Target, a DUF4251 domain-containing protein from Betaproteobacteria bacterium: MLCSTMRNNPGLALTAVVLTLGGCGGMPKNAEEFRQFTLERTRVLGSLSVPKETFEVERPFREVSSTFQKKADECLKIVIKGTSTDKYGYTRTGFSTFKPTFIGNSSKAELHVQLKRSSVTEVGAPPDGAYRIVLDATPLAARRTRIEIYTLSVDDSLLQRTLRGWARGDNLGCPDLTKR

Starting binder, a 75-residue minibinder: DEREVEVHRKFDPEKIIKRIREMRAVFKAARKALRKVMENADSMSEEEIISEIQRILQAADSDLIYNIINLFDFN

Co-folded model of the target and the binder:
């Protein structure tokens, strides 16, 4: 019944599936869901997505891990109070809170960057806000480390470039997160 | 201990238009992917069809929520 009906009436079949799903797909609730979401998004959306980035750096893992722990604490714990004026002259105020989480041991380091906004609905978002980037670092050799970066969108390109520079050790500056 | 930084922005209609274009592109890509599922349905089990549709809608729906949030992002 279902397959036959779907073949003969694809508009009806699509409508029925959307209605049964409830119309709301939540945002990833944890880092692993975010990794899978970005991979699936690339499979579905192709060039409209930011592909997972994988590269190696000629730095010991402990040094790379220490860099991310220090720089995340130094640069990514920030609240941005945004004030804007719409086309009618009305002023709006909103807060954007970046929530970095660093998790590290001798074999893997992770940096999770979440963004919580006060001015929008948090439908399906985890308590600390939507995931924007997840970075994984793993040792390959005594002086080589693998980096994997999962990035939500092109709007996160400043963060993505910043993390790449921290991983390589050639640009250790803090990003200006007010310019996203 | 979190830092707080203030920023002042003026309304930017080009940012809104850009977001609308991105949302249209996502809808078009999702529709194309769903059409492929329907065209290949005879060679797929019911479980495979449902699973594939769910993956496509999740990828597009989460991106839509993100784009809607960015329409109201004034920081």
């Amino acid at each position: 019944m279902l397959c036959s009906t779907m073949r003969n009436n694809p508009g009806l079949a699509l409508t029925a599936v959307v209605l049964t799903l409830g119309g709301c797909g939540g945002m990833p609730k944890n880092a692993e869901e975010f990794r899978q979401f970005t991979l699936e998004r690339t499979r579905v959306l192709g060039s409209l997505s930011v592909p997972k980035e994988t590269f190696e750096v000629e730095r010991p893992f402990r040094e790379v891990s220490s860099t991310f722990q220090k720089k995340a604490d130094e640069c990514l714990k920030i609240v941005i109070k945004g004030t804007s004026t719409d086309k009618y002259g009305y002023t709006r105020t909103g807060f954007s809170t970046f929530k970095p989480t660093f998790i590290g041991n001798s074999s893997k380091a992770e940096l999770h960057v979440q963004l919580k906004r006060s001015s929008v609905t948090e439908v399906g978002a985890p308590p600390d806000g939507a995931y924007r980037i997840v970075l994984d670092a793993t040792p390959l050799a005594a002086r080589r480390t693998r980096i994997e970066i999962y990035t939500l969108s092109v709007d996160d390109s400043l963060l993505q470039r910043t993390l790449r520079g921290w991983a390589r050790g050639d640009n250790l500056g803090c990003p200006d997160l007010t310019k996203r | 201990d979190e830092r707080e930084v203030e920023v002042h922005r003026k309304f930017d209609p080009e940012k809104i238009i850009k977001r609308i274009r991105e949302m249209r592109a996502v809808f078009k890509a999702a529709r194309k992917a769903l059409r492929k599922v329907m065209e290949n349905a005879d060679s797929m089990s019911e479980e495979e069809i449902i699973s594939e549709i769910q993956r496509i809608l999740q990828a597009a729906d989460s991106d839509l929520i993100y784009n809607i949030i960015n329409l109201f992002d004034f920081n």

Binding here is a structure model's prediction, and the poses are computed too; no assay has measured either.

The site combined three surfaces. The target's strand from K77 to T85 offered an exposed edge, and the binder's first strand (R3 to R9) paired with it backbone to backbone. Beside it, target helix residues F37 to L45 formed a mixed face: F37, V44 and L45 were greasy, while E40, R41 and R43 were charged. The binder's second helix crossed this face, and its first helix reached L45, L48 and D155. The binder's C-terminal loop sat near the target's G82, S84, R92 and R117.

Each variant below was built on the running best, meaning the best design up to that point.

## F74Y

If F74Y were tested, it should come out about level with the running best, so the starting design stayed in place. F74, in the C-terminal loop, rested against the target's S84 and R92. Y74 kept both contacts and added a hydrogen bond to R92. Elsewhere, F11 lost its contact with K87, and K18 lost its salt bridge with D155. The new polar contact may simply have been offset by these losses.

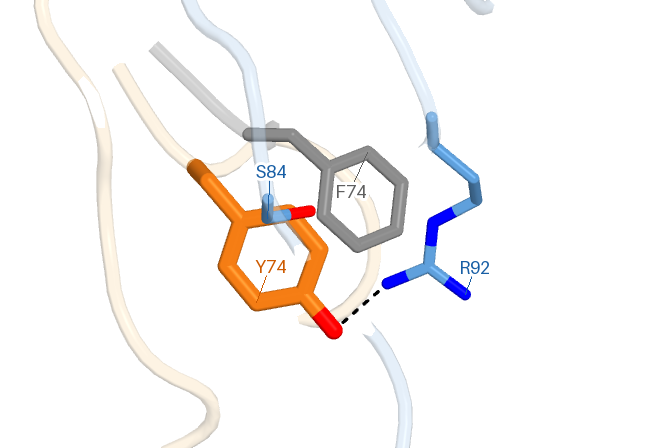
Close-up of F74Y, with the old side chain in gray, the new one in orange and the target's S84 and R92 in blue. Only one of the repeated predictions is pictured each time, with dashes for its possible hydrogen bonds; the description keeps to bonds found in a majority of the models.

## E4W and I56D

Substitution set E4W and I56D; predicted standing against the running best: far behind it. The starting design was kept. E4, on the first strand, had made only marginal contact with the target's V79, K81 and F95. I56, on the second helix, had lain against V44. The model placed neither new side chain reliably, so there are no new contacts to read. Putting a charged aspartate where isoleucine had met a valine is a plausible cause, but the two changes were never separated.

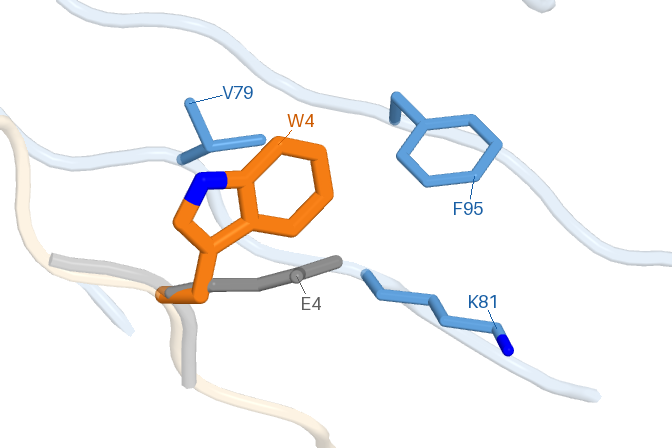
Close-up of E4W, with the target's V79, K81 and F95.

## N75Q

For N75Q, the model expected binding to hold at about the same level, and the running best did not change. N75, the last residue of the binder, had touched the target's G82; Q75 settled on nothing. Nearby, H8 gained a hydrogen bond to T83 and contact with S84 but no longer rested on T83, and F74 reached G82. R9 and F11 each lost a backbone hydrogen bond with T85. A longer amide seemingly found no partner here, while the shifts around it roughly cancelled out.

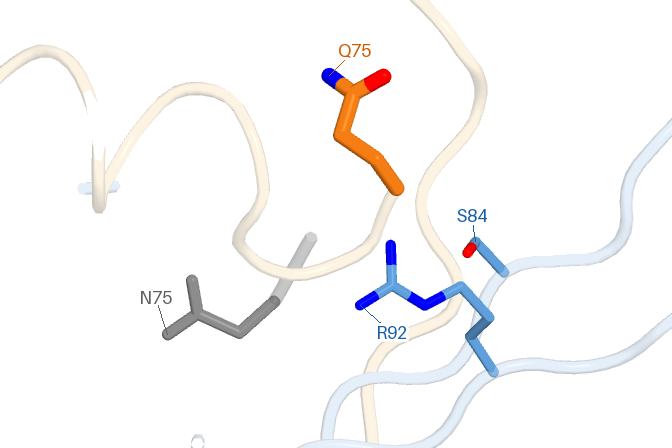
Close-up of N75Q, with the old binder laid onto the new pose and the target's S84 and R92 shown.

## R9Q, F11I and R55W

The variant with R9Q, F11I and R55W showed poorer predicted binding, and the starting design remained the running best. R9, on the first strand, had paired with the target's T83 and T85 through its backbone, and its side chain had bonded to the backbone of T178. F11, just after the strand, had paired with T85 and covered D86 and K87. R55, on the second helix, had lain against E40, close to the like-charged R43. None of the three new side chains was placed with confidence, so the contacts cannot say which change did the harm.

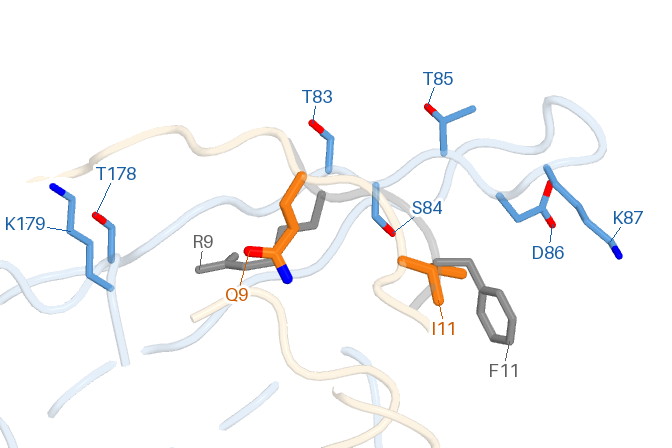
Close-up of R9Q and F11I, with the target's T83, S84, T85, D86, K87, T178 and K179.

## I69N

If I69N were tested, it should come out ahead of the running best, and it was carried forward. I69, near the end of the second helix, had rested on the target's M27, R117 and V120. N69 kept only M27 but gained a side-chain hydrogen bond to the backbone of V123. Y66 also came to rest on F37, while F11 lost K87. As this was the only change, the predicted gain belongs to it. Asparagine can hydrogen-bond where isoleucine cannot, which may have outweighed the lost greasy contact.

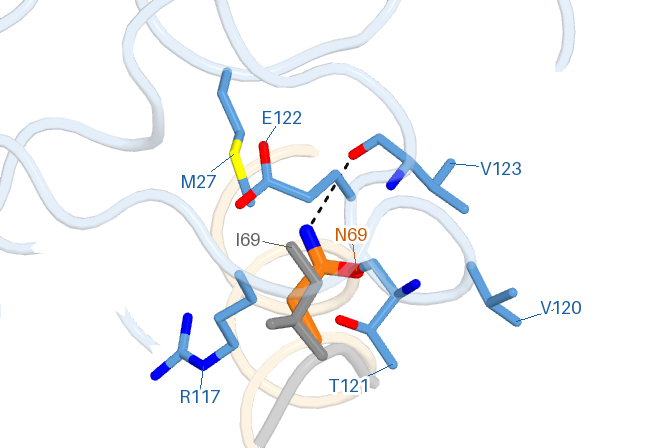
Close-up of I69N, with the target's M27, R117, V120, T121, E122 and V123.

## K10G, K36R, S62Y and Y66E

Substitution set K10G, K36R, S62Y and Y66E; predicted standing against the running best: ahead of it. All four changes were carried forward. On the second helix, Y66 had covered M27, P28, F37, A130 and L152 of the target and bonded to the backbone of Y131. E66 gave that up for salt bridges with R117 and R132, although E122 was an unfavorable neighbor. One turn earlier, S62 had bonded to the backbone of G26 and touched F37; Y62 covered M27, F37 and L152.

R36, on the first helix, gained a hydrogen bond to the backbone of V44, where K36 had no steady contact. Position 10, in a loop, was marginal before and after. An acid facing two arginines is a sensible match, but the gain belongs to the set.

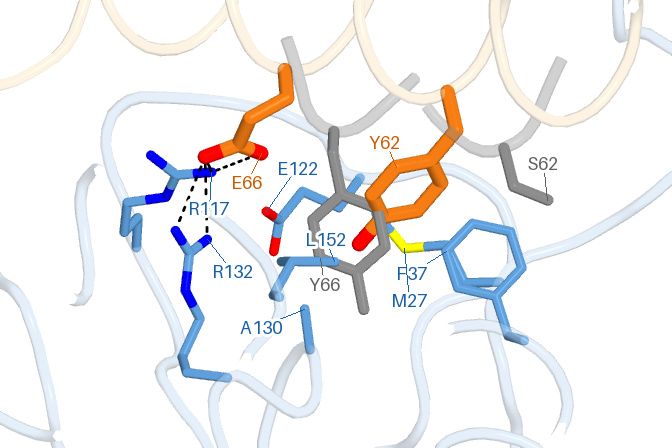
Close-up of Y66E and S62Y, with the target's M27, F37, R117, E122, A130, R132 and L152.

## N75A

For N75A, the model expected binding to rise, and the change was carried forward. In this pose N75, at the C-terminal end, had only grazed the target's S84. A75 lay against G94 and F95, and its backbone bonded to S96. E4 also gained contact with K81, and F74 with T83. There were costs: R3 lost its bond to the backbone of C75, R9 lost a backbone bond with T85, and F72 lost one to R92. A small, nonpolar side chain probably let the chain end sit closer to the target.

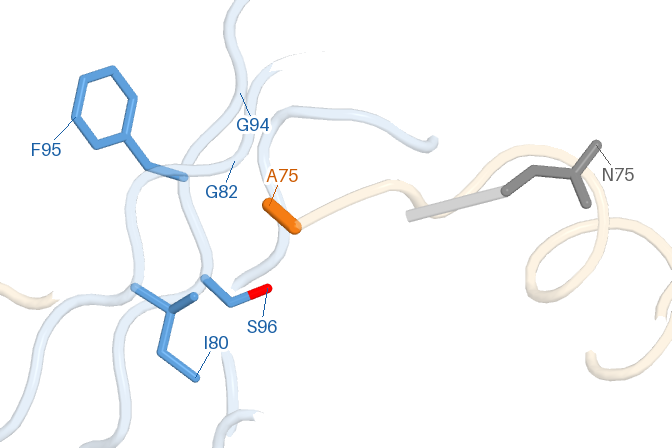
Close-up of N75A, with the old binder laid onto the new pose and the target's I80, G82, G94, F95 and S96.

## V5M, E6Y, A59D and D61Q

The variant with V5M, E6Y, A59D and D61Q showed far poorer predicted binding, and the running best was kept. On the first strand, M5 held all of V5's contacts with the target's I78, V79, K81 and T178. Y6 still lay on K81 but lost E6's salt bridge with it. On the second helix, D59 stayed against L45, as A59 had, and Q61 gained contact with L21. The contacts look too well preserved to explain so large a drop. A charge pressed against a leucine is one possible contributor.

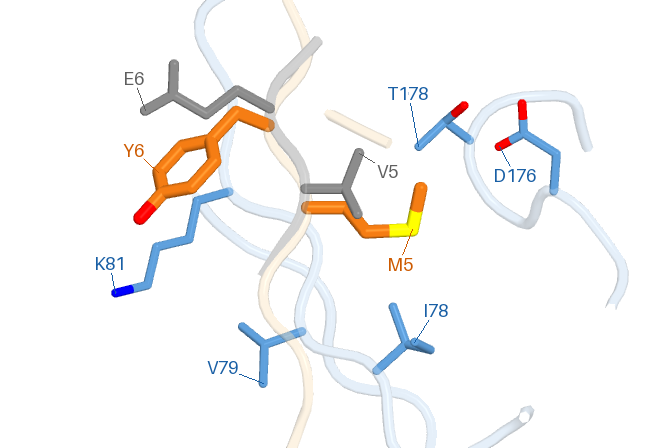
Close-up of V5M and E6Y, with the target's I78, V79, K81, D176 and T178.

## A59F, F72K and F74P

If A59F, F72K and F74P were tested together, they should come out ahead of the running best; all three were carried forward. A59, mid-helix, had touched only the target's L45. F59 spread over F37, E40, R41, V44 and L45. F72, at the end of that helix, had been marginal at S119 and V120, whereas K72 made a backbone hydrogen bond to R92. In the loop, P74 gave up S84 and S119 but kept G82, T83, R92, T93 and G94. The larger aromatic surface at 59 is the likeliest help, though the three were not tested apart.

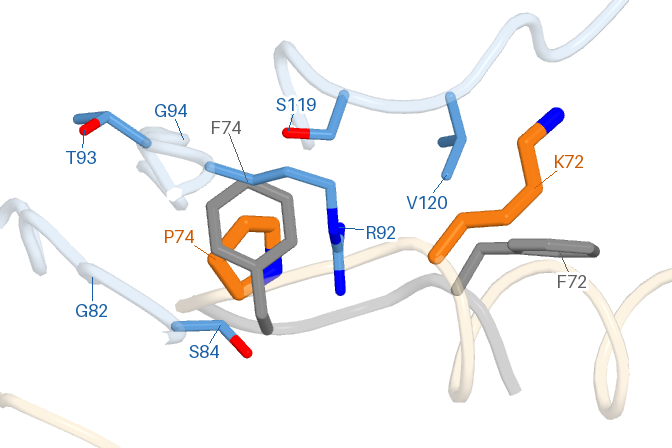
Close-up of F74P and F72K, with the target's G82, S84, R92, T93, G94, S119 and V120.

## V5I, E6Y, V7Y and L71Y

Substitution set V5I, E6Y, V7Y and L71Y; predicted standing against the running best: behind it. Nothing was carried forward. On the first strand, I5 and Y6 repeated the contacts of V5 and E6 with the target. Y7 kept its backbone pairing and its hold on T178, and added I80 and G82. Y71, on the second helix, lost a marginal touch on R92. At the far end, D73 lost its hydrogen bond to S96, and P74 lost G82 and G94. The bulkier residues may have disturbed that end, but the contacts do not prove it.

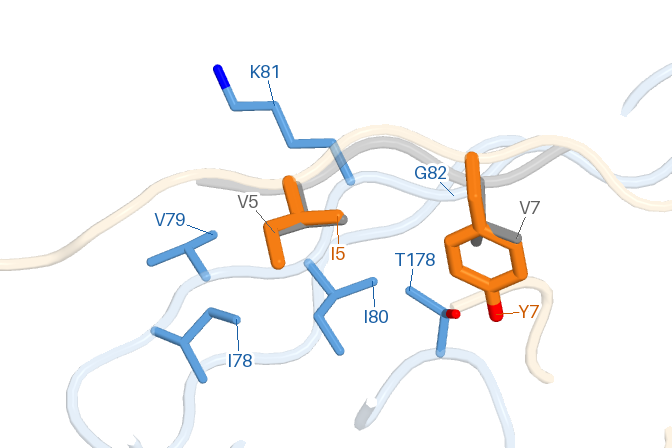
Close-up of V7Y and V5I, with the target's I78, V79, I80, K81, G82 and T178.

## R3K, E4V and V26T

For R3K, E4V and V26T, the model expected binding to hold at about the same level, so the running best stood. K3 kept R3's backbone pairing with the target's K77 and V79, lost the side-chain bond to the backbone of C75, and rested on I78. V4 was as marginal at V79 as E4 had been. On the first helix, T26 kept only a light touch on L48, where V26 had lain against it. The strand's backbone pairing survived, which may be why little changed.

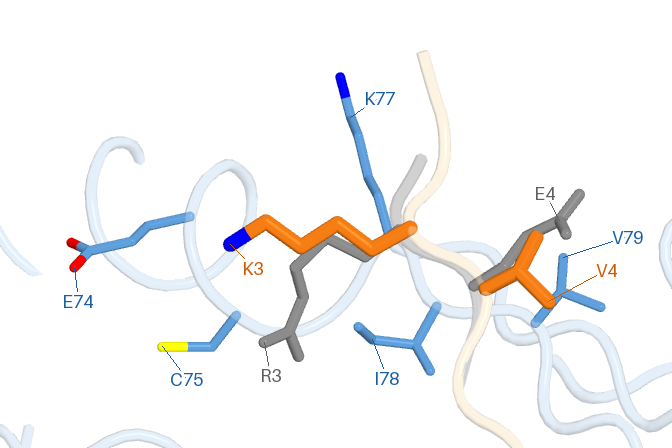
Close-up of R3K and E4V, with the target's E74, C75, K77, I78 and V79.

## R3K, H8T and F59H

The variant with R3K, H8T and F59H showed roughly unchanged predicted binding, and the running best stayed. K3 again kept the backbone pairing, this time bonding to the backbone of the target's E74 instead of C75. T8 was as marginal at T83 as H8. On the second helix, H59 covered the same five residues as F59 and added a hydrogen bond to E40, while R55 and I56 lost V44. Histidine is also aromatic, which may be why it could stand in for phenylalanine.

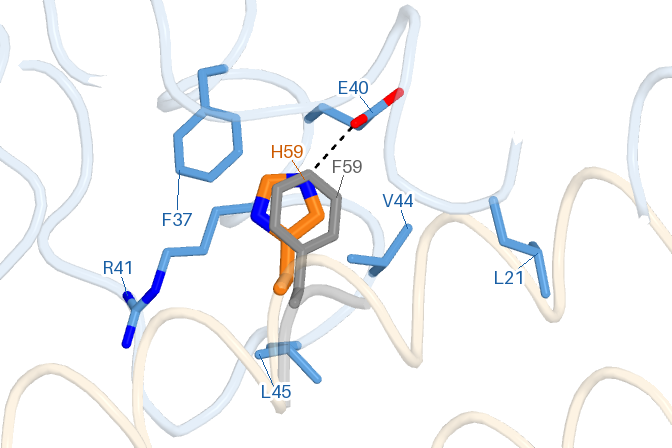
Close-up of F59H, with the target's L21, F37, E40, R41, V44 and L45.

## D1E, F11N, A60D and L71I

If D1E, F11N, A60D and L71I were tested together, they should come out far behind the running best, which was retained. F11 had paired with the target's T85 and covered D86 and K87; N11 only brushed T85 and D86. R9 also lost its backbone bond with T85. E1 was as marginal at K77 as D1, while D60 and I71, on the second helix, lost the light touches of A60 and L71. Losing the aromatic ring at 11 is a likely factor, though not an isolated one.

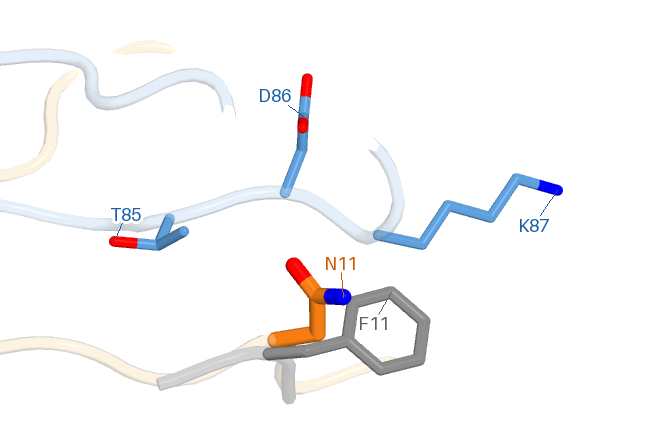
Close-up of F11N, with the target's T85, D86 and K87.

## V5R, R55Y and F59M

Substitution set V5R, R55Y and F59M; predicted standing against the running best: behind it. The running best was unchanged. R5 kept the strand pairing and gained T178 and a salt bridge with the target's D176. M59 touched the same five residues as F59. Y55 still met E40 and V44, added L21 and bonded to E40, but the salt bridge between R55 and E40 was gone. That lost charge pairing may have mattered; otherwise the contacts do not explain the result.

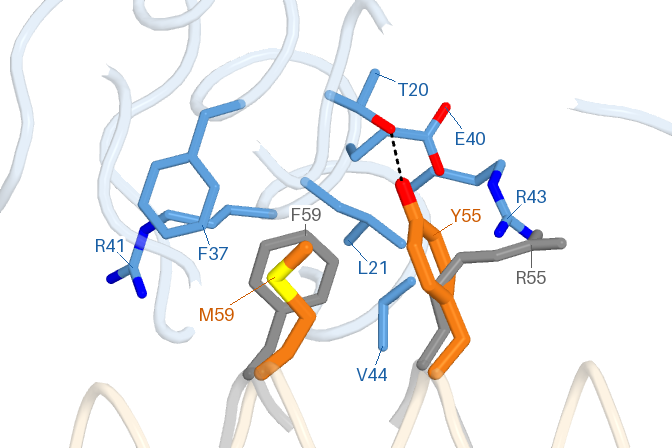
Close-up of F59M and R55Y, with the target's T20, L21, F37, E40, R41, R43 and V44.

## Q58F and N70V

For Q58F and N70V, the model expected binding to rise, and both were carried forward. Q58, on the second helix, had bonded to the backbone of the target's G22; F58 lay against G26 and F37 instead. N70, near the helix end, had bonded to D155, while V70 only skimmed R117 and D155. Two hydrogen bonds were therefore given up. Aromatic contact with F37 may have more than repaid them, but the pair was not split.

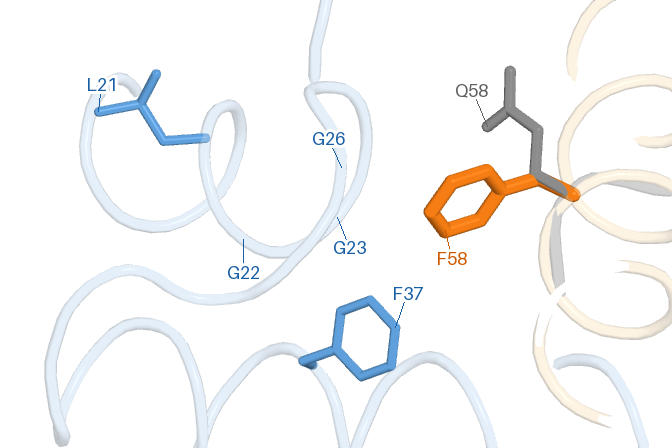
Close-up of Q58F, with the target's L21, G22, G23, G26 and F37.

## The overall best

The last variant was the overall best, predicted to bind far better than the starting design, with a confidently modelled interface: DEREVEVHRGFDPEKIIKRIREMRAVFKAARKALRRVMENADSMSEEEIISEIQRILFFADYDLIENINVLKDPA

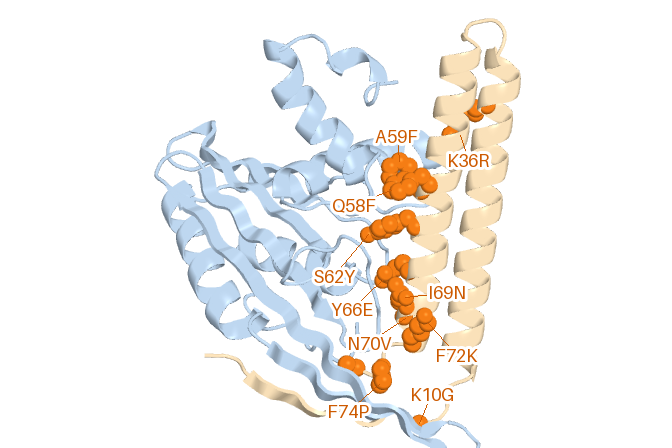
The whole complex, with the target in pale blue, the binder in pale orange and the side chains that differ from the start as orange spheres.

## What this target wants from a binder

The predictions favor a first strand that pairs with the target's K77 to T85 edge. Position 3 tolerated arginine or lysine. Every set that altered V5, E6, R9 or F11 fell behind, so keeping them is the cautious choice, though none was tested alone.

On the second helix, they favor broad side chains over the target's F37 to L45 face: phenylalanine at 58 and 59, tyrosine at 62. Histidine at 59 held level in its set, while aspartate there appeared in a set that fell far behind. Arginine at 55 could pair with E40, and both sets replacing it lost ground.

Further along, glutamate at 66 suited the target's R117 and R132. Asparagine at 69 has the firmer support, having been tested alone. So does alanine at the chain end, where glutamine brought no gain. Proline at 74 and lysine at 72 came in with a winning set, so their own worth is unknown.

The things to avoid are a charge facing the target's V44 or L45, and loss of the aromatic ring at 11. Both cautions rest on combined changes and remain tentative.